# Nanobody contacts on a helical face of a TetR family regulator

The nanobody covered a mostly helical surface of a TetR family transcriptional regulator from Kordiimonadales. Small alanines and glycines lay among arginines, histidines and hydrophobic side chains there, with a short loop at one edge. All structures and binding effects described here came from computation rather than measurement.

Target sequence: MPRVARLSRADLTQAFHDVFSARGYDGASLSALAEAAGLRKATLYHHFPGGKKTMARQVLAHAGGRLRTLVLAPLHGEEDAGARLRNSLDGTALYYGGHVPVCLMNALMFGEGAFLFGPQIRTAVAVWRQGLAAALAETRFAAGDAQDEARAALDHIQGALVRCRLEGGRGPLEQALDMLRHRWS

Starting nanobody: QVQLVESGGSLVQPGGSLRLSCAASGRTFIVNVMGWFRQAPGKEREFVAAIQVLFGFTNYADSAKGRFTLSRDNTKNTVYLQMNSLKPDDTAVYYCAASVGDDWGAGPEDYLYWGQGTQVTVSS

Here is the predicted structure of the unmutated complex.
């Protein structure tokens, strides 16, 4: 039968996202990536001639767009700071989707992934922290306290994601986000 | 709404250099990718380079790789295209473009916002 269907780049990106999130950069073999995409290795190389590094860059670029749209852009919206913070927390719940959410950026910070993507990931986390701090400084927090509060919130979210993996569900993440909604109300 | 304004286009001799700038204004936090395209007379608009805003990953057309460098000012919403070793074939109108989508593509259909263009002419 002739082949008439084409796999979308979005479908490929999501399949790779899941493999990298589960196994990290070093643990994501080319065979695992091809299998997740439903492709032969030769077809995978045709789509991504730069190999695994290029695939990981594409996955990170896609996740970065989602982070900006769901989490960061609301912090700079037209609403008051309280509403902007709530909208960003709601976006954070969507950004970390799935039954057992995993932080892609954290998953990529092991082994060779840390060398390849560390500087870019550190910059992205700083942008997130600064966006939170700027919005928090427009509420009851003084500027220095807003920085500390933003840092603590991001640390809390990461700890909750670790607990999601340990418990096999979203509960810890949702509890952390609810606590932050209350704390910033 | 996002507005893009290019600057820096000029007449230069072969082998010379130029730096193009693109300043974004308006609702810039919805922009996920900024890039440059170019169009020579009688030809189709072609991809030159793009940068992913959050992580700073860059992608270059083969014709630009090694000679052009795209960078972004982290404190401003401005991207720069440093063009070195310019050739007559680089003569074109250069357009800044911005995407709000999640896809990081090289096709012009992926870009929602466009500048008016800046002319680069490379001739002796």
């Amino acid at each position: 039968m002739p082949r008439v269907a084409r796999l979308s780049r979005a479908d490929l990106t999501q399949a790779f996202h899941d493999v990298f999130s589960a196994r990290g950069y070093d643990g994501a073999s080319l065979s695992a990536l091809a299998e997740a995409a439903g492709l032969r290795k030769a077809t995978l190389y045709h789509h991504f001639p730069g190999g695994k590094k290029t695939m990981a860059r594409q996955v990170l670029a896609h996740a970065g767009g989602r982070l900006r749209t769901l989490v960061l852009a609301p912090l700079h919206g037209e609403e008051d700071a309280g509403a902007r913070l709530r909208n960003s927390l709601d976006g954070t719940a969507l950004y970390y989707g799935g039954h057992v959410p995993v932080c892609l950026m954290n998953a990529l910070m092991f082994g060779e992934g840390a060398f390849l993507f560390g500087p870019q990931i550190r910059t992205a986390v700083a942008v997130w922290r600064q966006g939170l701090a700027a919005a928090l400084a427009e509420t009851r927090f003084a500027a220095g306290d807003a920085q500390d509060e933003a840092r603590a919130a991001l640390d809390h979210i990461q700890g909750a994601l670790v607990r999601c993996r340990l418990e096999g569900g979203r509960g810890p993440l949702e509890q952390a986000l609810d606590m932050l909604r209350h704390r910033w109300s | 709404q996002v507005q893009l304004v290019e600057s820096g286009g000029s007449l230069v001799q072969p082998g010379g250099s130029l730096r193009l700038s693109c300043a974004a204004s308006g609702r810039t936090f919805i922009v996920n990718v900024m890039g440059w395209f170019r169009q020579a007379p009688g030809k189709e608009r072609e991809f030159v380079a793009a940068i992913q805003v959050l992580f700073g990953f860059t992608n270059y057309a083969d014709s630009a790789k090694g000679r052009f460098t795209l960078s972004r000012d982290n404190t401003k919403n401005t991207v720069y295209l440093q063009m070195n070793s310019l050739k007559p074939d680089d003569t074109a109108v250069y357009y800044c473009a911005a995407s709000v989508g999640d896809d990081w593509g090289a096709g012009p259909e992926d870009y929602l916002y466009w500048g008016q263009g800046t002319q680069v002419t490379v001739s002796s």

Residues are numbered sequentially along each chain, not by an antibody scheme. Every replacement was made in the binder, on the parent sequence, meaning the best design at that point.

## CDR2 and CDR1 along the target's R57 to H76 stretch

Trial 1 combined V53→D and F57→N in CDR2. V53 had rested against the target's R68, and F57 against its R57, L60, F117 and Q120. After these replacements, the binder was predicted to hold the target far more loosely than the parent sequence did. No reliable binding arrangement emerged. Making both hydrophobic contacts polar may have been costly, but their effects could not be separated.

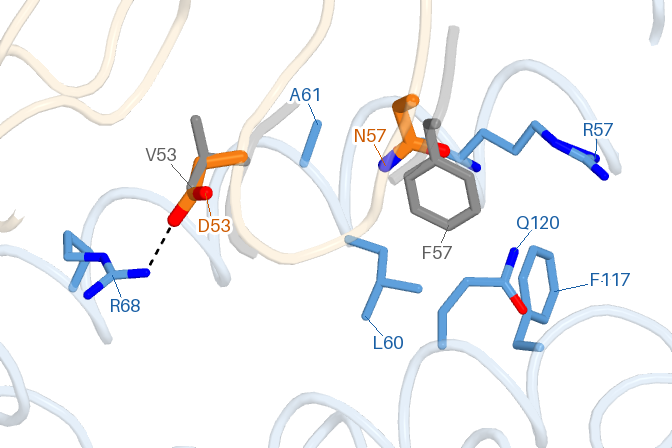
V53→D and F57→N, with old side chains in gray, new ones in orange, and target residues including R57, L60, R68 and F117 in blue. Throughout, dashed lines are the polar contacts of just the one model drawn; the text counts only contacts that most of the models share.

Trial 2 made F29→Y in CDR1, where the phenylalanine touched the target's A73 and H76 and its backbone hydrogen-bonded to R68. The replacement was expected to leave the complex about as stable as before, and was not kept. Tyrosine retained only the H76 contact, so its hydroxyl apparently offered no net benefit here.

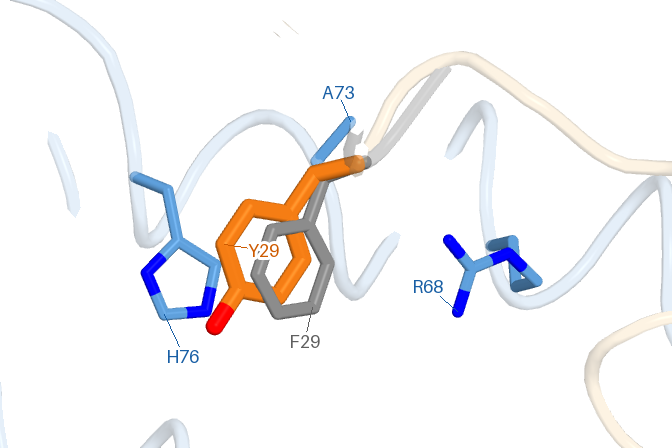
F29→Y beside the target's R68, A73 and H76.

Trial 3 made F57→V, removing the ring that met the target's R57, L60, F117 and Q120. Against the parent sequence, predicted binding was stronger, and V57 was carried forward. Valine touched the target's L60 and A61, while the binder's Q52, L54 and D102 gained contacts with G64, L72 and R66, respectively. A compact hydrophobic side chain probably let the loops settle closer to the helix.

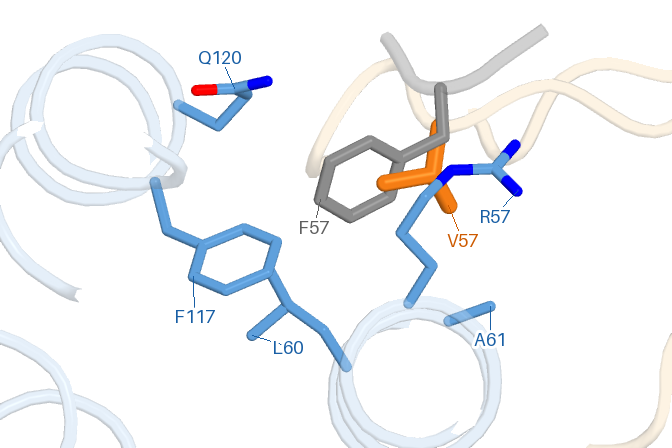
F57→V with the target's R57, L60, A61, F117 and Q120.

Trial 4 made V31→I at a CDR1 position that hydrogen-bonded to the target's R68 through its backbone. The modelled binder held on about as tightly as the parent sequence, which was retained. That bond survived, as suits a contact made without the side chain, although the binder's D103 lost its hydrogen bond to the target's H62.

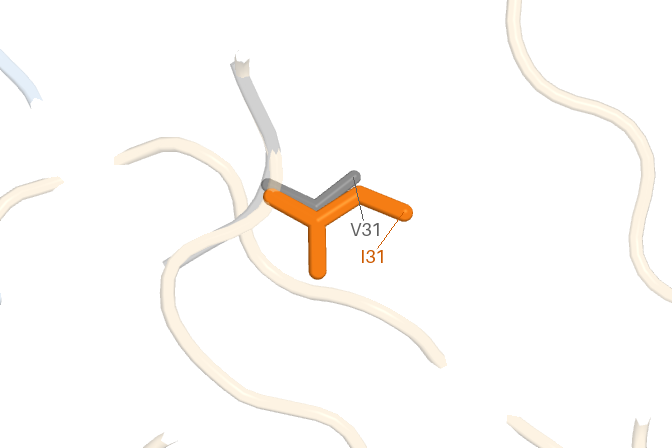
V31→I, with no target residue close enough to be drawn.

## The CDR2 tip and the surface around the target's G64 and G65

Trial 5 made F55→I. The phenylalanine had reached the target's L60, G64, M105, Q120, I121 and A124. The replacement was expected to weaken the complex greatly, and was dropped. Isoleucine kept L60, G64 and Q120 but missed the rest, and in CDR3 the binder's D102 and D103 lost contacts with the target's R66 and H62. Hydrophobicity alone seemed insufficient without the ring's reach.

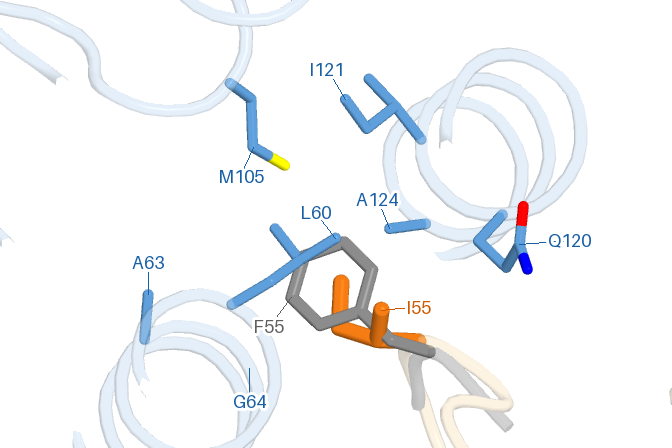
F55→I among the target's L60, G64, M105, Q120, I121 and A124.

Trial 6 made L54→I, where leucine nestled among the target's G64, L67, R68, L72, A124 and V127. Predicted binding was weaker than for the parent sequence, so leucine stayed. Isoleucine lost L67 and V127, and the same CDR3 contacts disappeared, despite small gains in CDR1. Branching nearer the backbone probably kept this otherwise similar side chain from reaching as deeply.

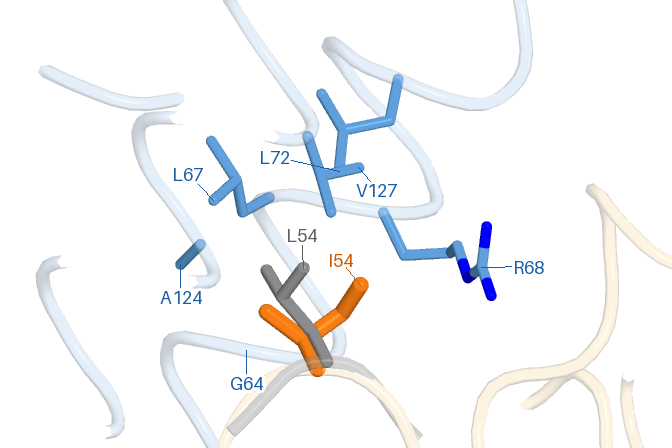
L54→I among the target's G64, L67, R68, L72, A124 and V127.

Trial 7 made N32→Y in CDR1. The asparagine had lain against the target's G65 and hydrogen-bonded to T69. With tyrosine, the binder was predicted to hold on far more loosely, and the replacement was discarded. The complex could not be modelled with confidence; a large ring plausibly had no room so close to the helix.

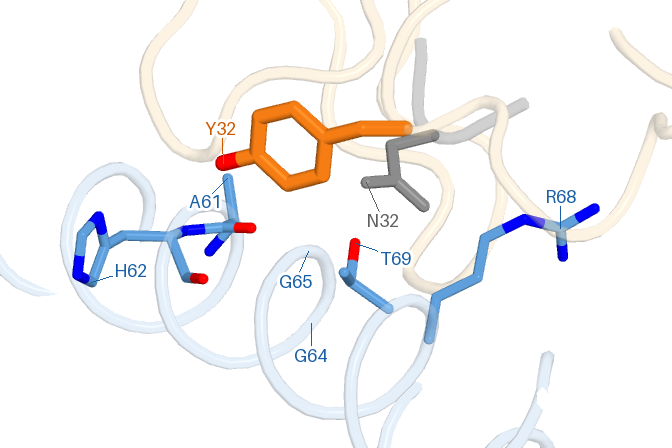
N32→Y near the target's G64, G65, R68 and T69.

Trial 8 made F55→T, again replacing the ring that spanned the target's L60, G64, M105, Q120, I121 and A124. A much weaker complex was expected, and F55 stayed. Threonine touched only L60, and the CDR3 contacts with the target's R66 and H62 were lost again. As with isoleucine, a shorter side chain probably left the pocket underfilled.

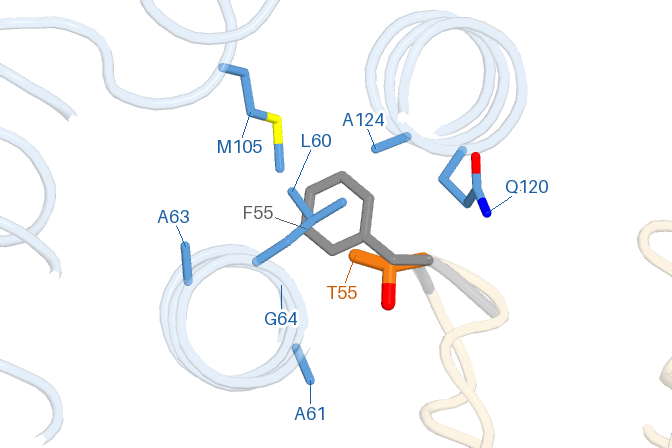
F55→T with target residues including L60, G64, M105, Q120 and A124.

## CDR1 and CDR3 on the flanks of the site

Trial 9 paired F29→Y with W104→M in CDR3. F29 had touched the target's A73 and H76, with a backbone hydrogen bond to R68, while W104 touched A61. Compared with the parent sequence, computed binding was stronger, and both replacements were carried forward. Y29 kept those contacts and added a hydrogen bond to the H76 backbone. M104 still met A61, and the binder's D102 and D103 gained packing against the target's G65 and H62.

Flexible methionine may have eased the fit of CDR3. However, it was never tried alone, and the neutral F29→Y trial had used an earlier parent sequence, so the gain could be assigned only to the pair.

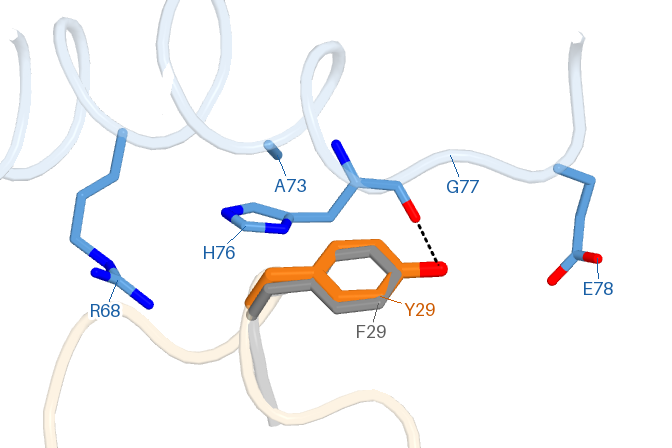
F29→Y with the target's R68, A73, H76, G77 and E78.

Trial 10 made N32→H. In this parent sequence, asparagine sat against the target's G65 and hydrogen-bonded to its backbone, as well as to R68 and T69. After the replacement, the modelled grip was far looser, and N32 stayed. Histidine kept the G65 and T69 interactions but lost R68. The binder's T58 also lost its backbone bond to the target's R57, and D102 left G65 and R66. The bulkier ring may have displaced neighboring loops.

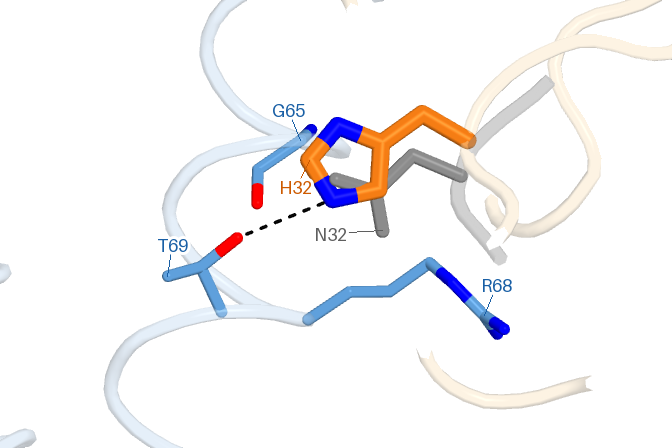
N32→H beside the target's G65, R68 and T69.

Trial 11 made D102→V. The aspartate had touched the target's G65 and R66 and hydrogen-bonded to T69. The replacement was expected to strengthen the complex, and V102 entered the parent sequence. Valine lay against H62, G65 and R66, giving up the T69 bond, while the binder's N32 lost its hydrogen bonds to G65 and R68. Nonpolar packing, without the cost of stripping water from a carboxylate, apparently outweighed those losses.

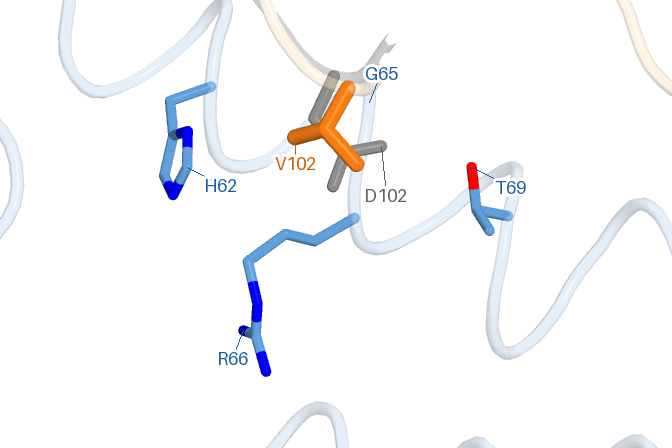
D102→V with the target's H62, G65, R66 and T69.

## The loops around the target's R68 and H62

Trial 12 made T28→D, at a CDR1 residue whose backbone hydrogen-bonded to the target's R68. Predicted binding was roughly equivalent to that of the parent sequence, and threonine stayed. Aspartate only grazed R68, suggesting that this position was too peripheral to exploit the arginine's charge.

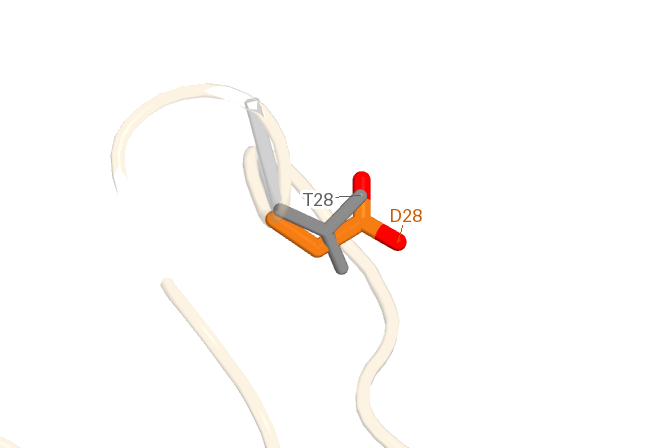
T28→D, with no target residue near enough to be shown.

Trial 13 made N32→D, where asparagine touched the target's G65 and hydrogen-bonded to T69. The binder was then predicted to hold on far more loosely, and the replacement was rejected. Aspartate formed a salt bridge with the target's R68 in place of those contacts, but the binder's T28 and L54 lost R68, and V102 lost H62. Since aspartate matches asparagine in size, the likelier problems were its charge and the missing amide donor.

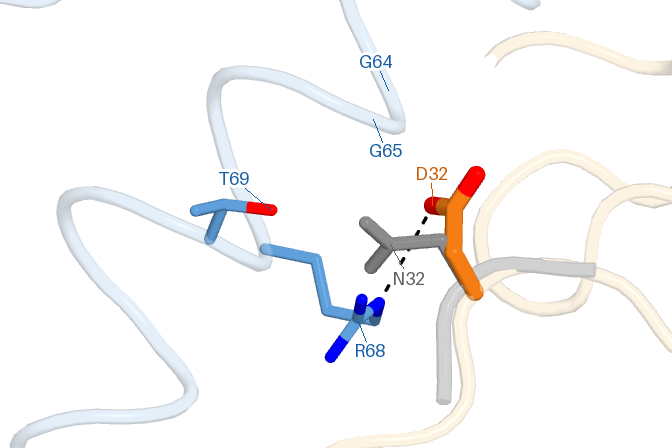
N32→D near the target's G64, G65, R68 and T69.

Trial 14 revisited V31→I in the updated parent sequence, where valine still bonded to the target's R68 through its backbone. The complex was expected to be essentially unchanged in strength, and valine was retained. The bond persisted, and the extra carbon evidently found nothing useful to touch.

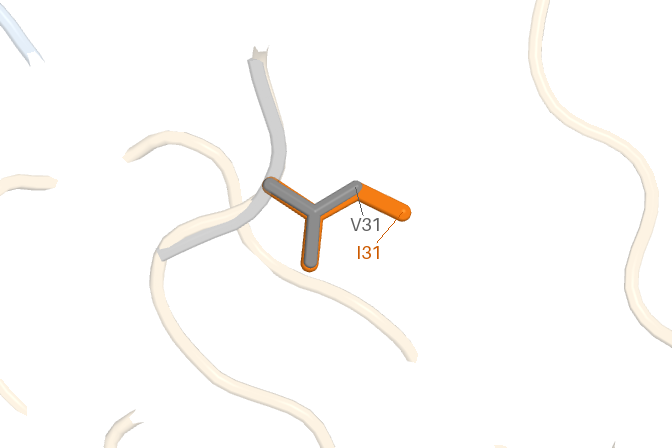
V31→I, with no target residue within drawing range.

Trial 15 combined Y29→R and V102→D. Y29 had contacted the target's A73, H76 and G77 and bonded to R68 through its backbone; V102 had met H62, G65 and R66. Against the parent sequence, predicted binding was far weaker, and neither replacement was kept. R29 retained the backbone bond and H76, D102 retained only H62, and the binder's D103 lost its packing against H62. Undoing trial 11 probably contributed, but the arginine's share remained unknown.

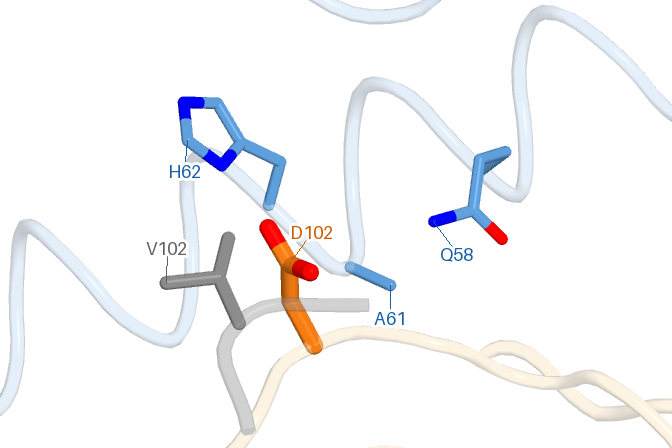
V102→D, with the old binder laid onto the new pose, near the target's Q58, A61 and H62.

## The whole interface

The best design came from trial 11 and carried F29→Y, F57→V, D102→V and W104→M. It was predicted to bind far better than the starting nanobody, with a confidently modelled interface.

Final nanobody: QVQLVESGGSLVQPGGSLRLSCAASGRTYIVNVMGWFRQAPGKEREFVAAIQVLFGVTNYADSAKGRFTLSRDNTKNTVYLQMNSLKPDDTAVYYCAASVGVDMGAGPEDYLYWGQGTQVTVSS

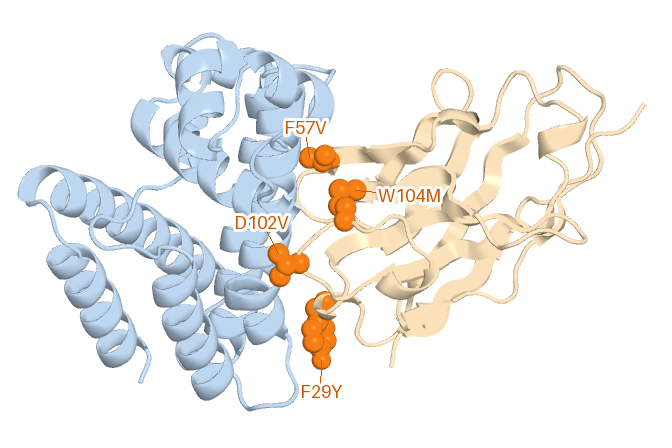
The final complex, with the target in pale blue, the binder in pale orange and side chains that differ from the start as orange spheres.

The predictions favored a hydrophobic CDR2 core: leucine at binder position 54, reaching the target's L67 and V127, and phenylalanine at 55, reaching M105, I121 and A124. At binder position 32 they favored a small, neutral amide against the target's G65 and T69. Compact valines suited position 57, by the target's A61, and position 102, by H62, G65 and R66. Y29 and M104 were supported as a pair. Binder positions 28 and 31 met the target's R68 through their backbones and tolerated the replacements tried without benefit.

The predictions argued against shorter side chains at 55, isoleucine at 54, and rings or a negative charge at 32. Although this surface carries several arginines, no introduced aspartate improved predicted binding, even one that formed a salt bridge. The modelled target rewarded close, mostly nonpolar fit against its helices.